The target is a Rap1a immunity protein domain-containing protein from Acetobacteraceae: MKRLVLIALAGACLAPVTGHAQRISPMQAGNFARVCAKPAGASVCDAYITGMADAGALSKINDRNEGDASAPAGFCIPPSENAASMRSKVMGWLKAHSDSLSKPVGESVFRALHDSYPCSVKK

The starting design is an 86-residue minibinder: GSEAEEELRELVEELLKMIQLGIEDGRNEAKAIEEASGGSKSKIALAKLFEERFARELDNAAKKLLKDTGYDPEEAEKVMEKASHQ

Co-folded model of the target and the binder:
């Protein structure tokens, strides 16, 4: 714990080459869908999806706290939702959008959550 | 059989690579939010919180994966480190 300096000095800050900005080693949504269909992969995929969902919720709360309650959210996941249900909807979305399977997983999961959990424009 | 054991090992290694690349995805997204923030300190702080939360969730998933499968943590670290340098 007292060696956080090692993490901060890990040279990764100086290692980013131009290729880093373009995701040279793609984690494609198709690879995600394949491993997430397997029982051993479910918890990893739940972590990825819930992490993305949590980020969206934090962004919306922050916009409201700064007085911008009208800012659009990327998705609106109900508090009663659970990880298995979210995974099921993301997987169903990927099946329905085969053109997304060659795209980066982060983009595809965001779009899947956006389409699966629409926000009301009413207040 | 040993065929099933090899398939499980390959799946675990693929999942570990996905975890590492996902952590890097979160870092890249946090940087993009920060760059689009217009200098907003609250948006920059949110981007850092997102990056930290995302990495923590994926790290916890890696730990659970290793516990559930018995895969060697030192080998897992090598797999993830190798993925981060590609």
């Amino acid at each position: 714990m007292k060696r956080l300096v090692l993490i901060a000095l890990a040279g990764a800050c100086l290692a980013p080459v131009t290729g880093h900005a373009q995701r040279i080693s793609p984690m494609q949504a198709g690879n995600f869908a394949r491993v997430c269909a397997k029982p051993a992969g479910a918890s990893v995929c739940d972590a990825y999806i819930t992490g993305m969902a949590d980020a969206g919720a934090l962004s919306k709360i922050n916009d409201r706290n700064e007085g911008d309650a009208s800012a659009p959210a990327g998705f609106c996941i109900p508090p009663s939702e659970n990880a298995a249900s979210m995974r099921s909807k993301v997987m169903g979305w990927l099946k329905a959008h085969s053109d997304s399977l060659s795209k980066p997983v982060g983009e595809s999961v965001f779009r899947a959550l956006h389409d699966s959990y629409p926000c009301s424009v009413k207040k | 059989g040993s065929e099933a054991e090899e398939e499980l090992r390959e799946l675990v290694e693929e999942l570990l690579k996905m975890i590492q690349l996902g952590i890097e995805d979160g870092r890249n997204e946090a940087k993009a939010i920060e760059e689009a923030s217009g200098g907003s300190k609250s948006k920059i702080a949110l981007a850092k919180l997102f990056e930290e939360r995302f990495a923590r969730e994926l790290d916890n998933a890696a730990k659970k994966l290793l516990k559930d499968t018995g895969y060697d943590p030192e080998e897992a670290e090598k797999v993830m480190e190798k993925a981060s340098h590609q």

The site is mostly helical. The binder's first helix lies against the target's hydrophobic M27, F32, V35 and V44 and forms salt bridges with its R23 and R34. The second helix runs along the target from S43 to E66. All structures and binding outcomes here are computed predictions, with no measured affinities behind them. Each trial edits the best design so far, the incumbent, and is compared with it.

What happens with G22→Y, at a first-helix glycine that only grazes the target's Y48?

Prediction: The edit is expected to reduce affinity and is dropped. The variant has no reliable pose, but there may be too little room here for a ring.

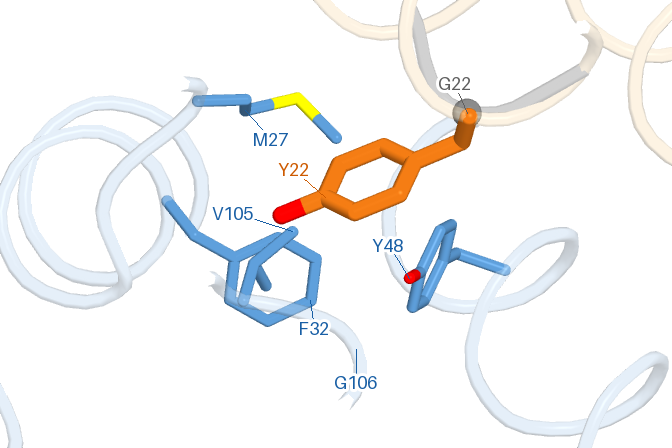
G22→Y near target M27, F32 and Y48, with the old side chain gray, the new one orange and target residues blue. Throughout, dashed lines are the polar contacts of just the one model drawn; some don't hold up in repeat predictions, and the text doesn't count them.

What does E14→R do, when this first-helix glutamate pairs with the target's R34 and rests on its V35?

Prediction: It is predicted to impair binding severely, so E14 stays. No dependable pose emerges; the likely cause is that attraction to R34 becomes repulsion between two arginines.

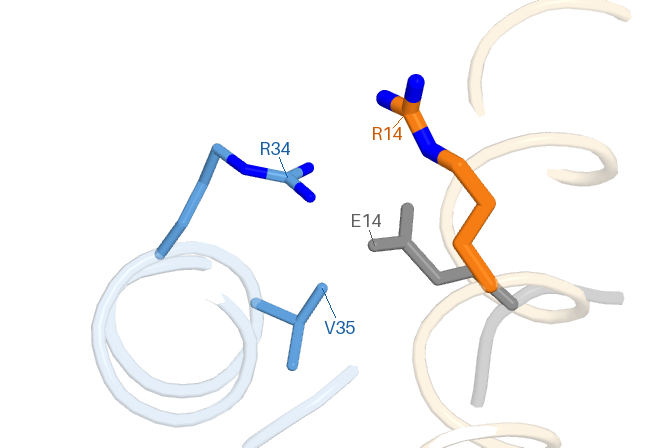
E14→R beside target R34 and V35.

How about E14→D, which offers the same two target residues a shorter acid?

Prediction: Affinity is expected to hold steady, and the incumbent stands. The pose shifts, and aspartate keeps the salt bridge to target R34 without packing on V35. Taken with the arginine result, this suggests that charge matters more than length.

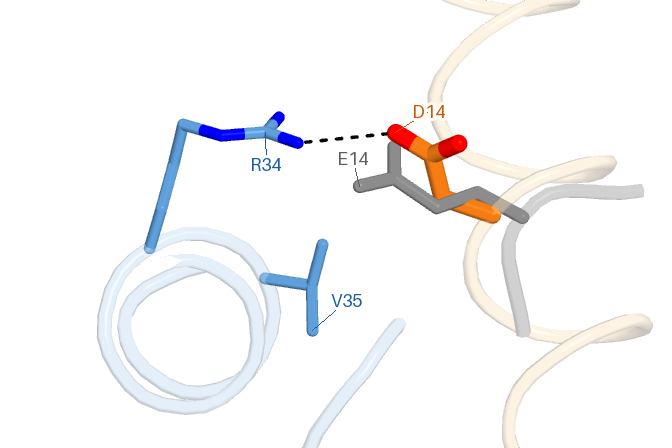
E14→D beside target R34 and V35.

What follows from L11→E, at a first-helix leucine lying against the target's V35 and K38?

Prediction: Binding is predicted to stay much the same, so L11 remains. Glutamate forms a salt bridge with K38 but leaves V35. Binder K43 gains a contact, while E14, L21 and D25 each lose one, so gains and losses may cancel.

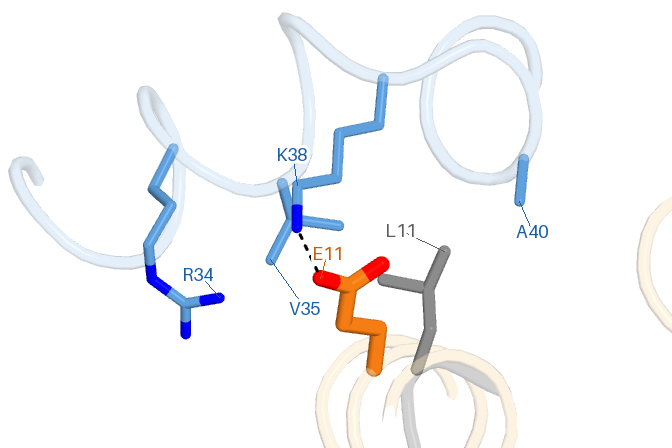
L11→E among target R34, V35, K38 and A40.

And L21→P, where the leucine sits against the target's M27?

Prediction: This is expected to reduce affinity sharply and is discarded. The binder cannot be placed reliably. Proline lacks the backbone hydrogen that helical bonding needs, so it probably distorts the first helix as well as removing leucine's packing.

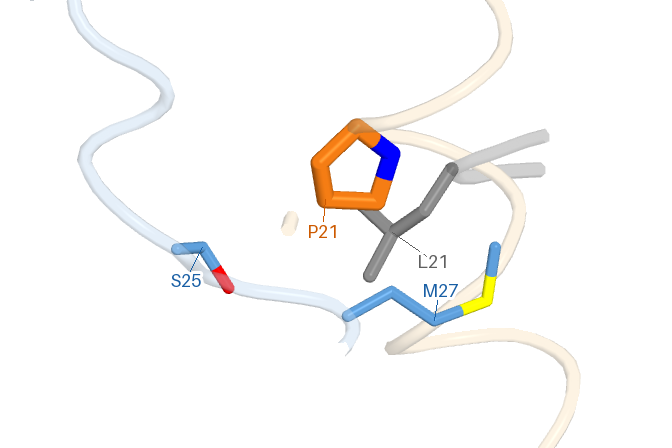
L21→P near target S25 and M27.

What if G22→M, K43→S, F54→Q and E57→N come together? G22 grazes target Y48. On the second helix, K43 brushes target N62 and D63, F54 covers target Y48 and G51, and E57 lies near the target's like-charged D54.

Prediction: The set is predicted to impair binding and is not kept. No trustworthy pose results. Crowding at position 22 or losing the ring at 54 could be responsible, but no edit is isolated.

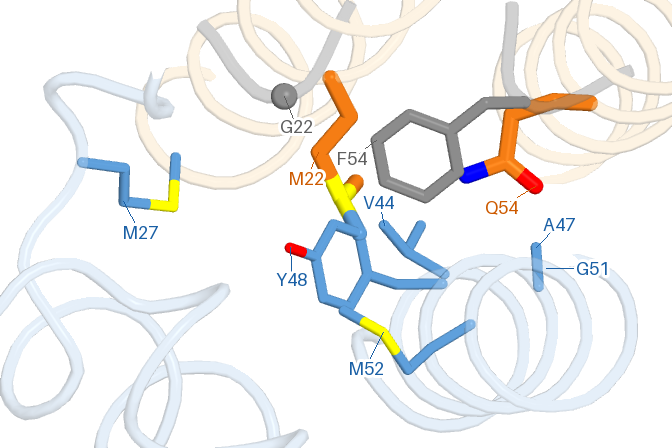
F54→Q and G22→M with target M27, Y48, G51 and M52.

What comes of E29→I, at a first-helix position with no steady target contact?

Prediction: The edit is expected to enhance affinity and joins the incumbent. In a shifted pose, isoleucine lightly touches target M52 and A55, while binder K43 settles against target N62. A nonpolar side chain probably suits the methionine and alanine better than an acid does.

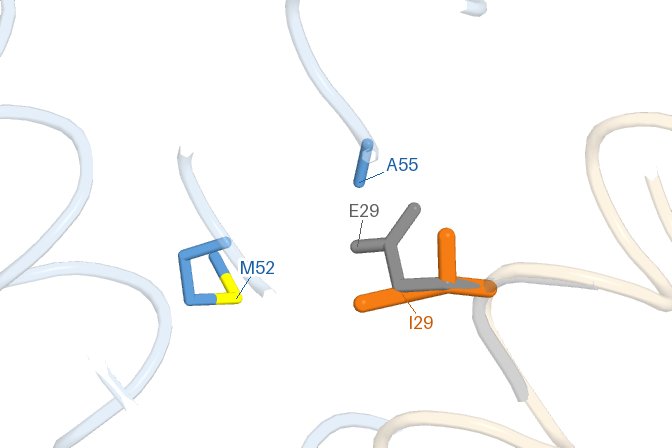
E29→I beside target M52 and A55.

How does L11→M fare, putting a longer, flexible side chain where leucine meets target V35 and K38?

Prediction: Methionine is predicted to impair binding, so leucine stays. M11 moves to target A40 as the pose shifts, binder K43 and F50 lose contacts, and binder E57 nears the target's acidic D54. Since glutamate also left V35 at no evident cost, the wider rearrangement may be to blame.

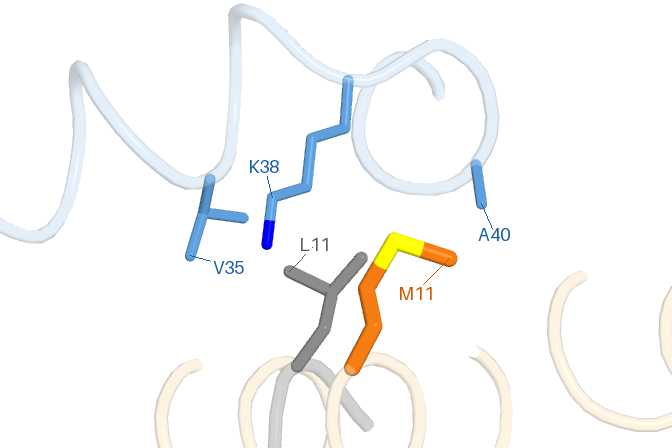
L11→M with target V35, K38 and A40.

What about L65→F, where the second helix just reaches the target's A40?

Prediction: Expected to reduce affinity, this edit is left behind. Without a reliable pose, contacts cannot explain the result, though the rigid ring may fit poorly in leucine's space.

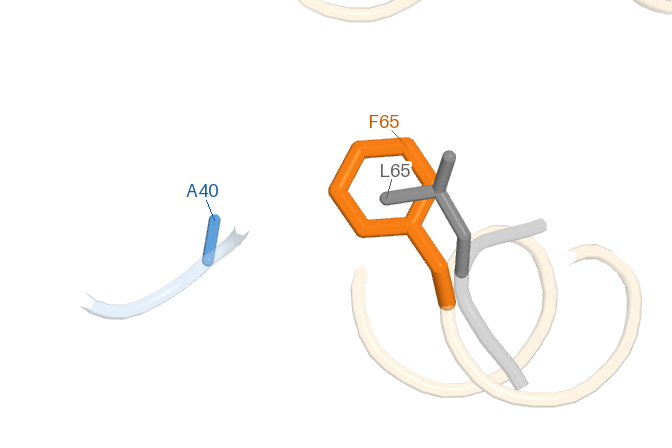
L65→F near target A40.

What is the effect of F50→I, at a second-helix ring spanning the target's G51, A55 and L58?

Prediction: It is predicted to improve binding greatly and is carried forward. Isoleucine rests only on A55, but the pose shifts: binder L15, L46 and R53 now meet target A40, S59 and D54, respectively, while K43 leaves target N62. The smaller side chain may let both helices seat better.

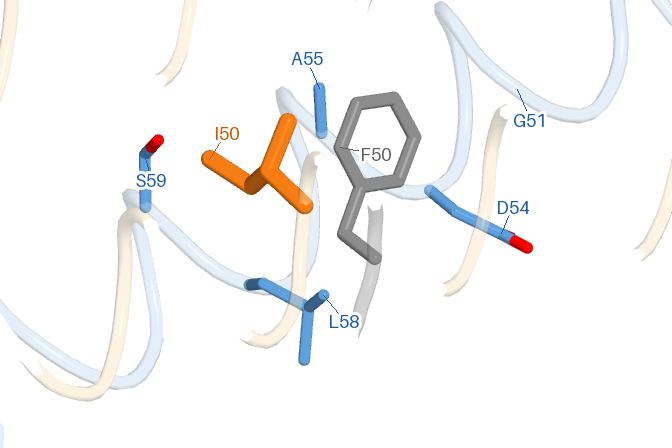
F50→I among target G51, D54, A55, L58 and S59.

How do S40→H, F54→S, A61→I and H85→Y behave together? Loop residue S40 hydrogen-bonds to target E66, F54 covers target Y48, G51 and M52, A61 meets target V44, and H85 on the third helix touches target I24.

Prediction: They are expected to reduce affinity greatly, and none is retained. The pose is uncertain. Removing the F54 ring or enlarging the snug A61 are plausible causes, though the effects cannot be separated.

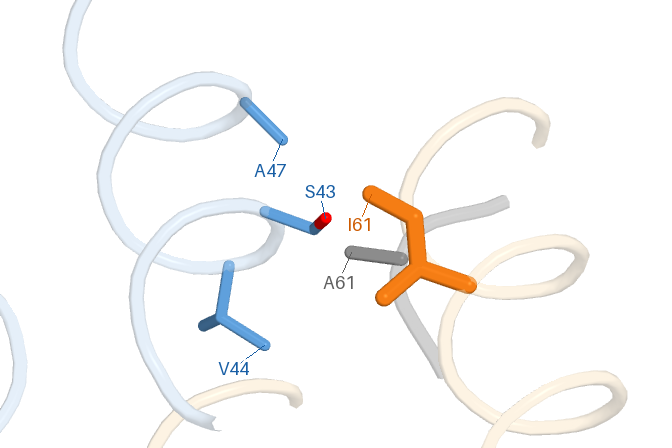
A61→I near target S43, V44 and A47.

What happens when L65→Q puts a polar amide in place of the leucine that skims target A40?

Prediction: The edit is predicted to impair binding severely and is dropped. Glutamine contacts A40 and hydrogen-bonds to target S43, and binder E14 gains a salt bridge to target K38. Yet the shifted pose takes L11 off target K38 and L15 off target V35 and G41. That lost packing probably outweighs the new polar bonds.

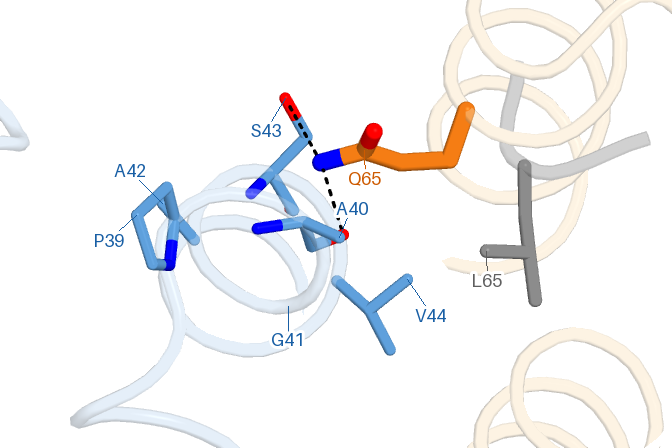
L65→Q beside target A40, G41, S43 and V44.

What do Q20→V, L49→V, E57→Y and S84→R do jointly? Q20 and S84 have no steady target contact, L49 brushes target L58, and E57 lies on target A47 and T50, close to D54.

Prediction: The combination is expected to enhance affinity, and all four edits enter the incumbent. Y57 lies across target A47, T50, G51 and D54 and hydrogen-bonds to D54. V49 still only brushes L58, V20 and R84 make no steady contact, and binder R53 loses some packing. Replacing charge repulsion with a hydrogen bond is a plausible explanation, but tyrosine is not tested alone.

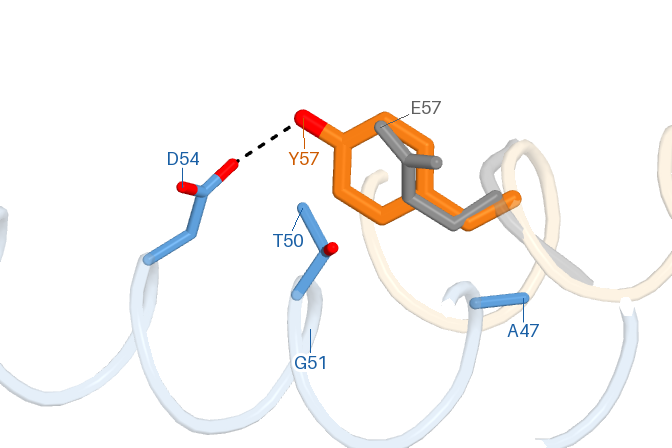
E57→Y with target A47, T50, G51 and D54.

And E24→D, shortening a first-helix acid that lightly touches the target's I24?

Prediction: Little change in affinity is expected, and E24 stays. Aspartate makes no steady target contact, suggesting that the original touch contributes little.

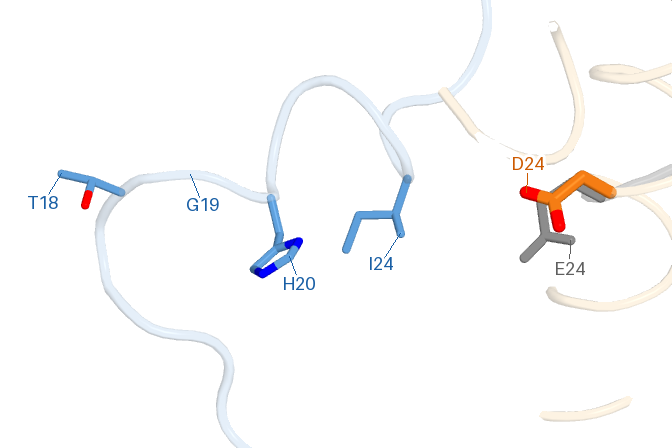
E24→D with target T18, G19, H20 and I24.

What results from M18→V, L46→M, R84→K and H85→Y? M18 nestles among target M27, F32, V35, V44 and C45, and L46 lies on target L58, S59 and N62. In this incumbent, R84 and H85 have no steady target contact.

Prediction: Binding is predicted to be about equal, leaving the incumbent in place. V18 retains only M27 and V44, M46 keeps leucine's partners, and K84 and Y85 graze target I24. New packing by the binder's V49 and L58 may offset what valine loses.

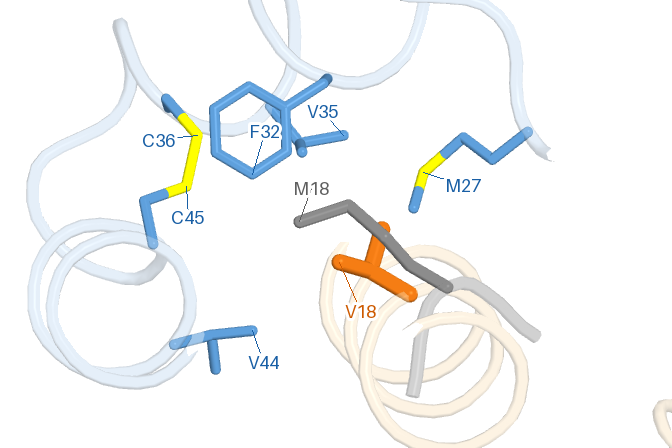
M18→V among target M27, F32, V35, V44 and C45.

What does S42→H do early in the second helix, where serine hydrogen-bonds to target N62 and E66?

Prediction: Expected affinity hardly moves, so S42 remains. Histidine gives up both bonds and leans on E66. Such bonds may be worth little if water can readily replace them.

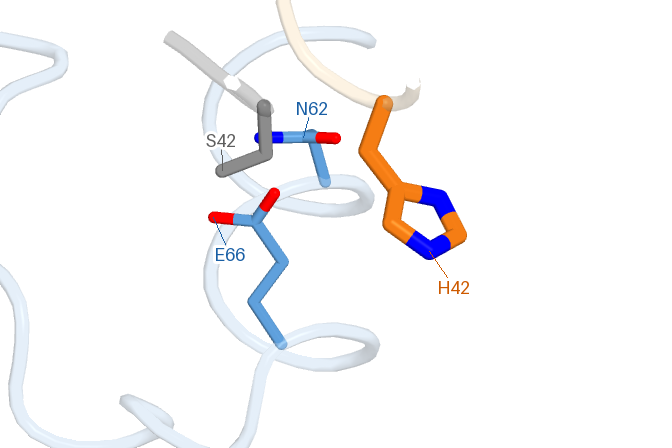
S42→H beside target N62 and E66.

How about M18→Y, I19→Y, I50→W and R53→L together? M18 occupies the hydrophobic patch around target F32, I19 touches target V44, I50 rests on target A55, and R53 forms a salt bridge with target D54.

Prediction: The set is predicted to impair binding greatly and is discarded. No reliable pose is found. Three large rings may overfill the interface while the salt bridge disappears, but the blame cannot be assigned to one edit.

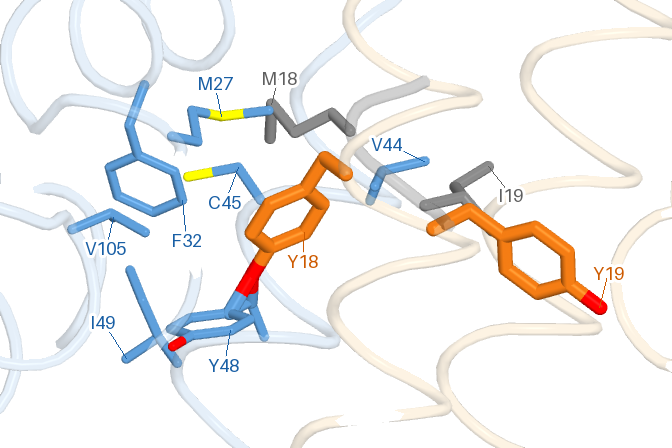
M18→Y and I19→Y near target M27, F32, V44, C45 and Y48.

What does M18→V do alone, in that same patch of target M27, F32, V35, V44 and C45?

Prediction: It is expected to leave affinity essentially unchanged, and M18 stays. Valine again reaches only M27 and V44, while binder L58 gains contact with target Y48. A smaller hydrophobic residue apparently suffices.

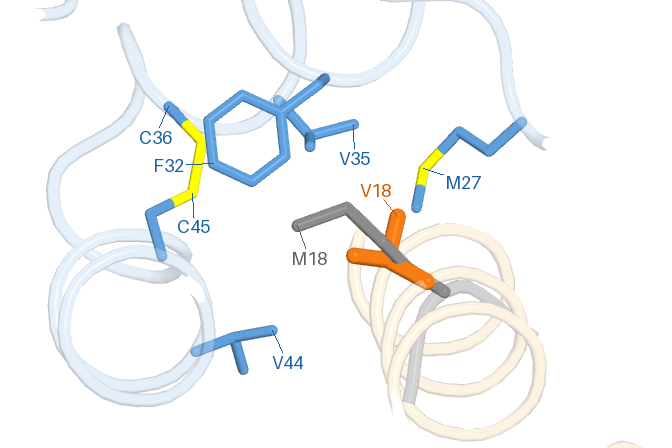
M18→V with target M27, F32, V35, C36, V44 and C45.

What comes of Q86→R at the binder's C terminus, where glutamine grazes target I24?

Prediction: No appreciable change in binding is predicted, so Q86 remains. Arginine only skims target R23 and I24, probably too loosely to matter.

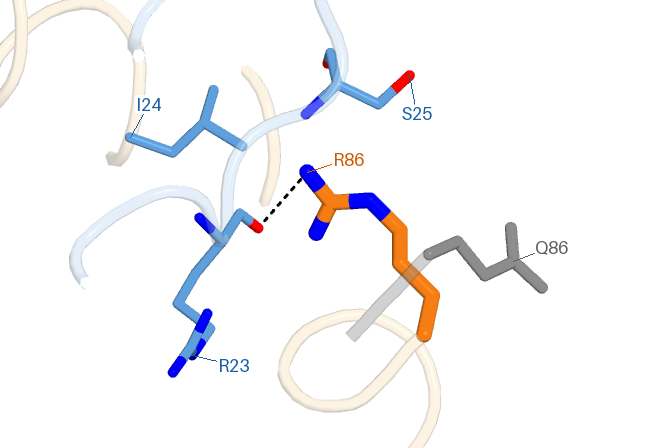
Q86→R near target R23, I24 and S25.

The best design overall carries Q20→V, E29→I, L49→V, F50→I, E57→Y and S84→R, which together are predicted to improve binding greatly over the start, with a confidently modelled interface: GSEAEEELRELVEELLKMIVLGIEDGRNIAKAIEEASGGSKSKIALAKVIEERFARYLDNAAKKLLKDTGYDPEEAEKVMEKARHQ

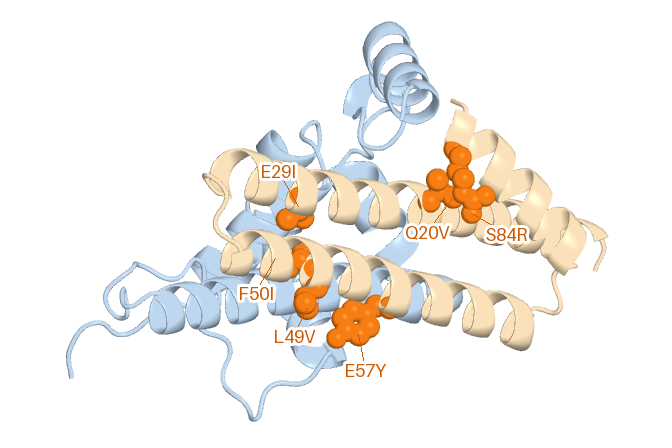
The whole final complex, with the target pale blue, the binder pale orange and side chains that differ from the start as orange spheres.

What does this target want from a binder?

On the first helix, the predictions favor hydrophobic side chains at L15, M18, I19 and L21 against the target's M27, F32, V35 and V44 patch, with valine tolerated at 18. They also favor an acid at 14 for target R34, leucine or glutamate at 11 beside target K38, and isoleucine at 29 against target M52. Binder D25 adds a hydrogen bond to target Y48.

On the second helix, they favor isoleucine over phenylalanine at 50, facing target A55, and leucine at 65. With less direct support, they favor F54 over target Y48 and G51, a small A61 against target V44, Y57 and R53 beside target D54, and leucine or methionine at 46. The binder's polar S40, S42 and K43 meet target E66, though S42 appears replaceable.

The predictions argue against a positive charge at 14, proline at 21, bulk at 22, methionine at 11, and phenylalanine or glutamine at 65. Adding large rings at 18, 19 and 50 together also looks risky. Overall, they favor side chains that let both helices sit well over those that merely add local contacts.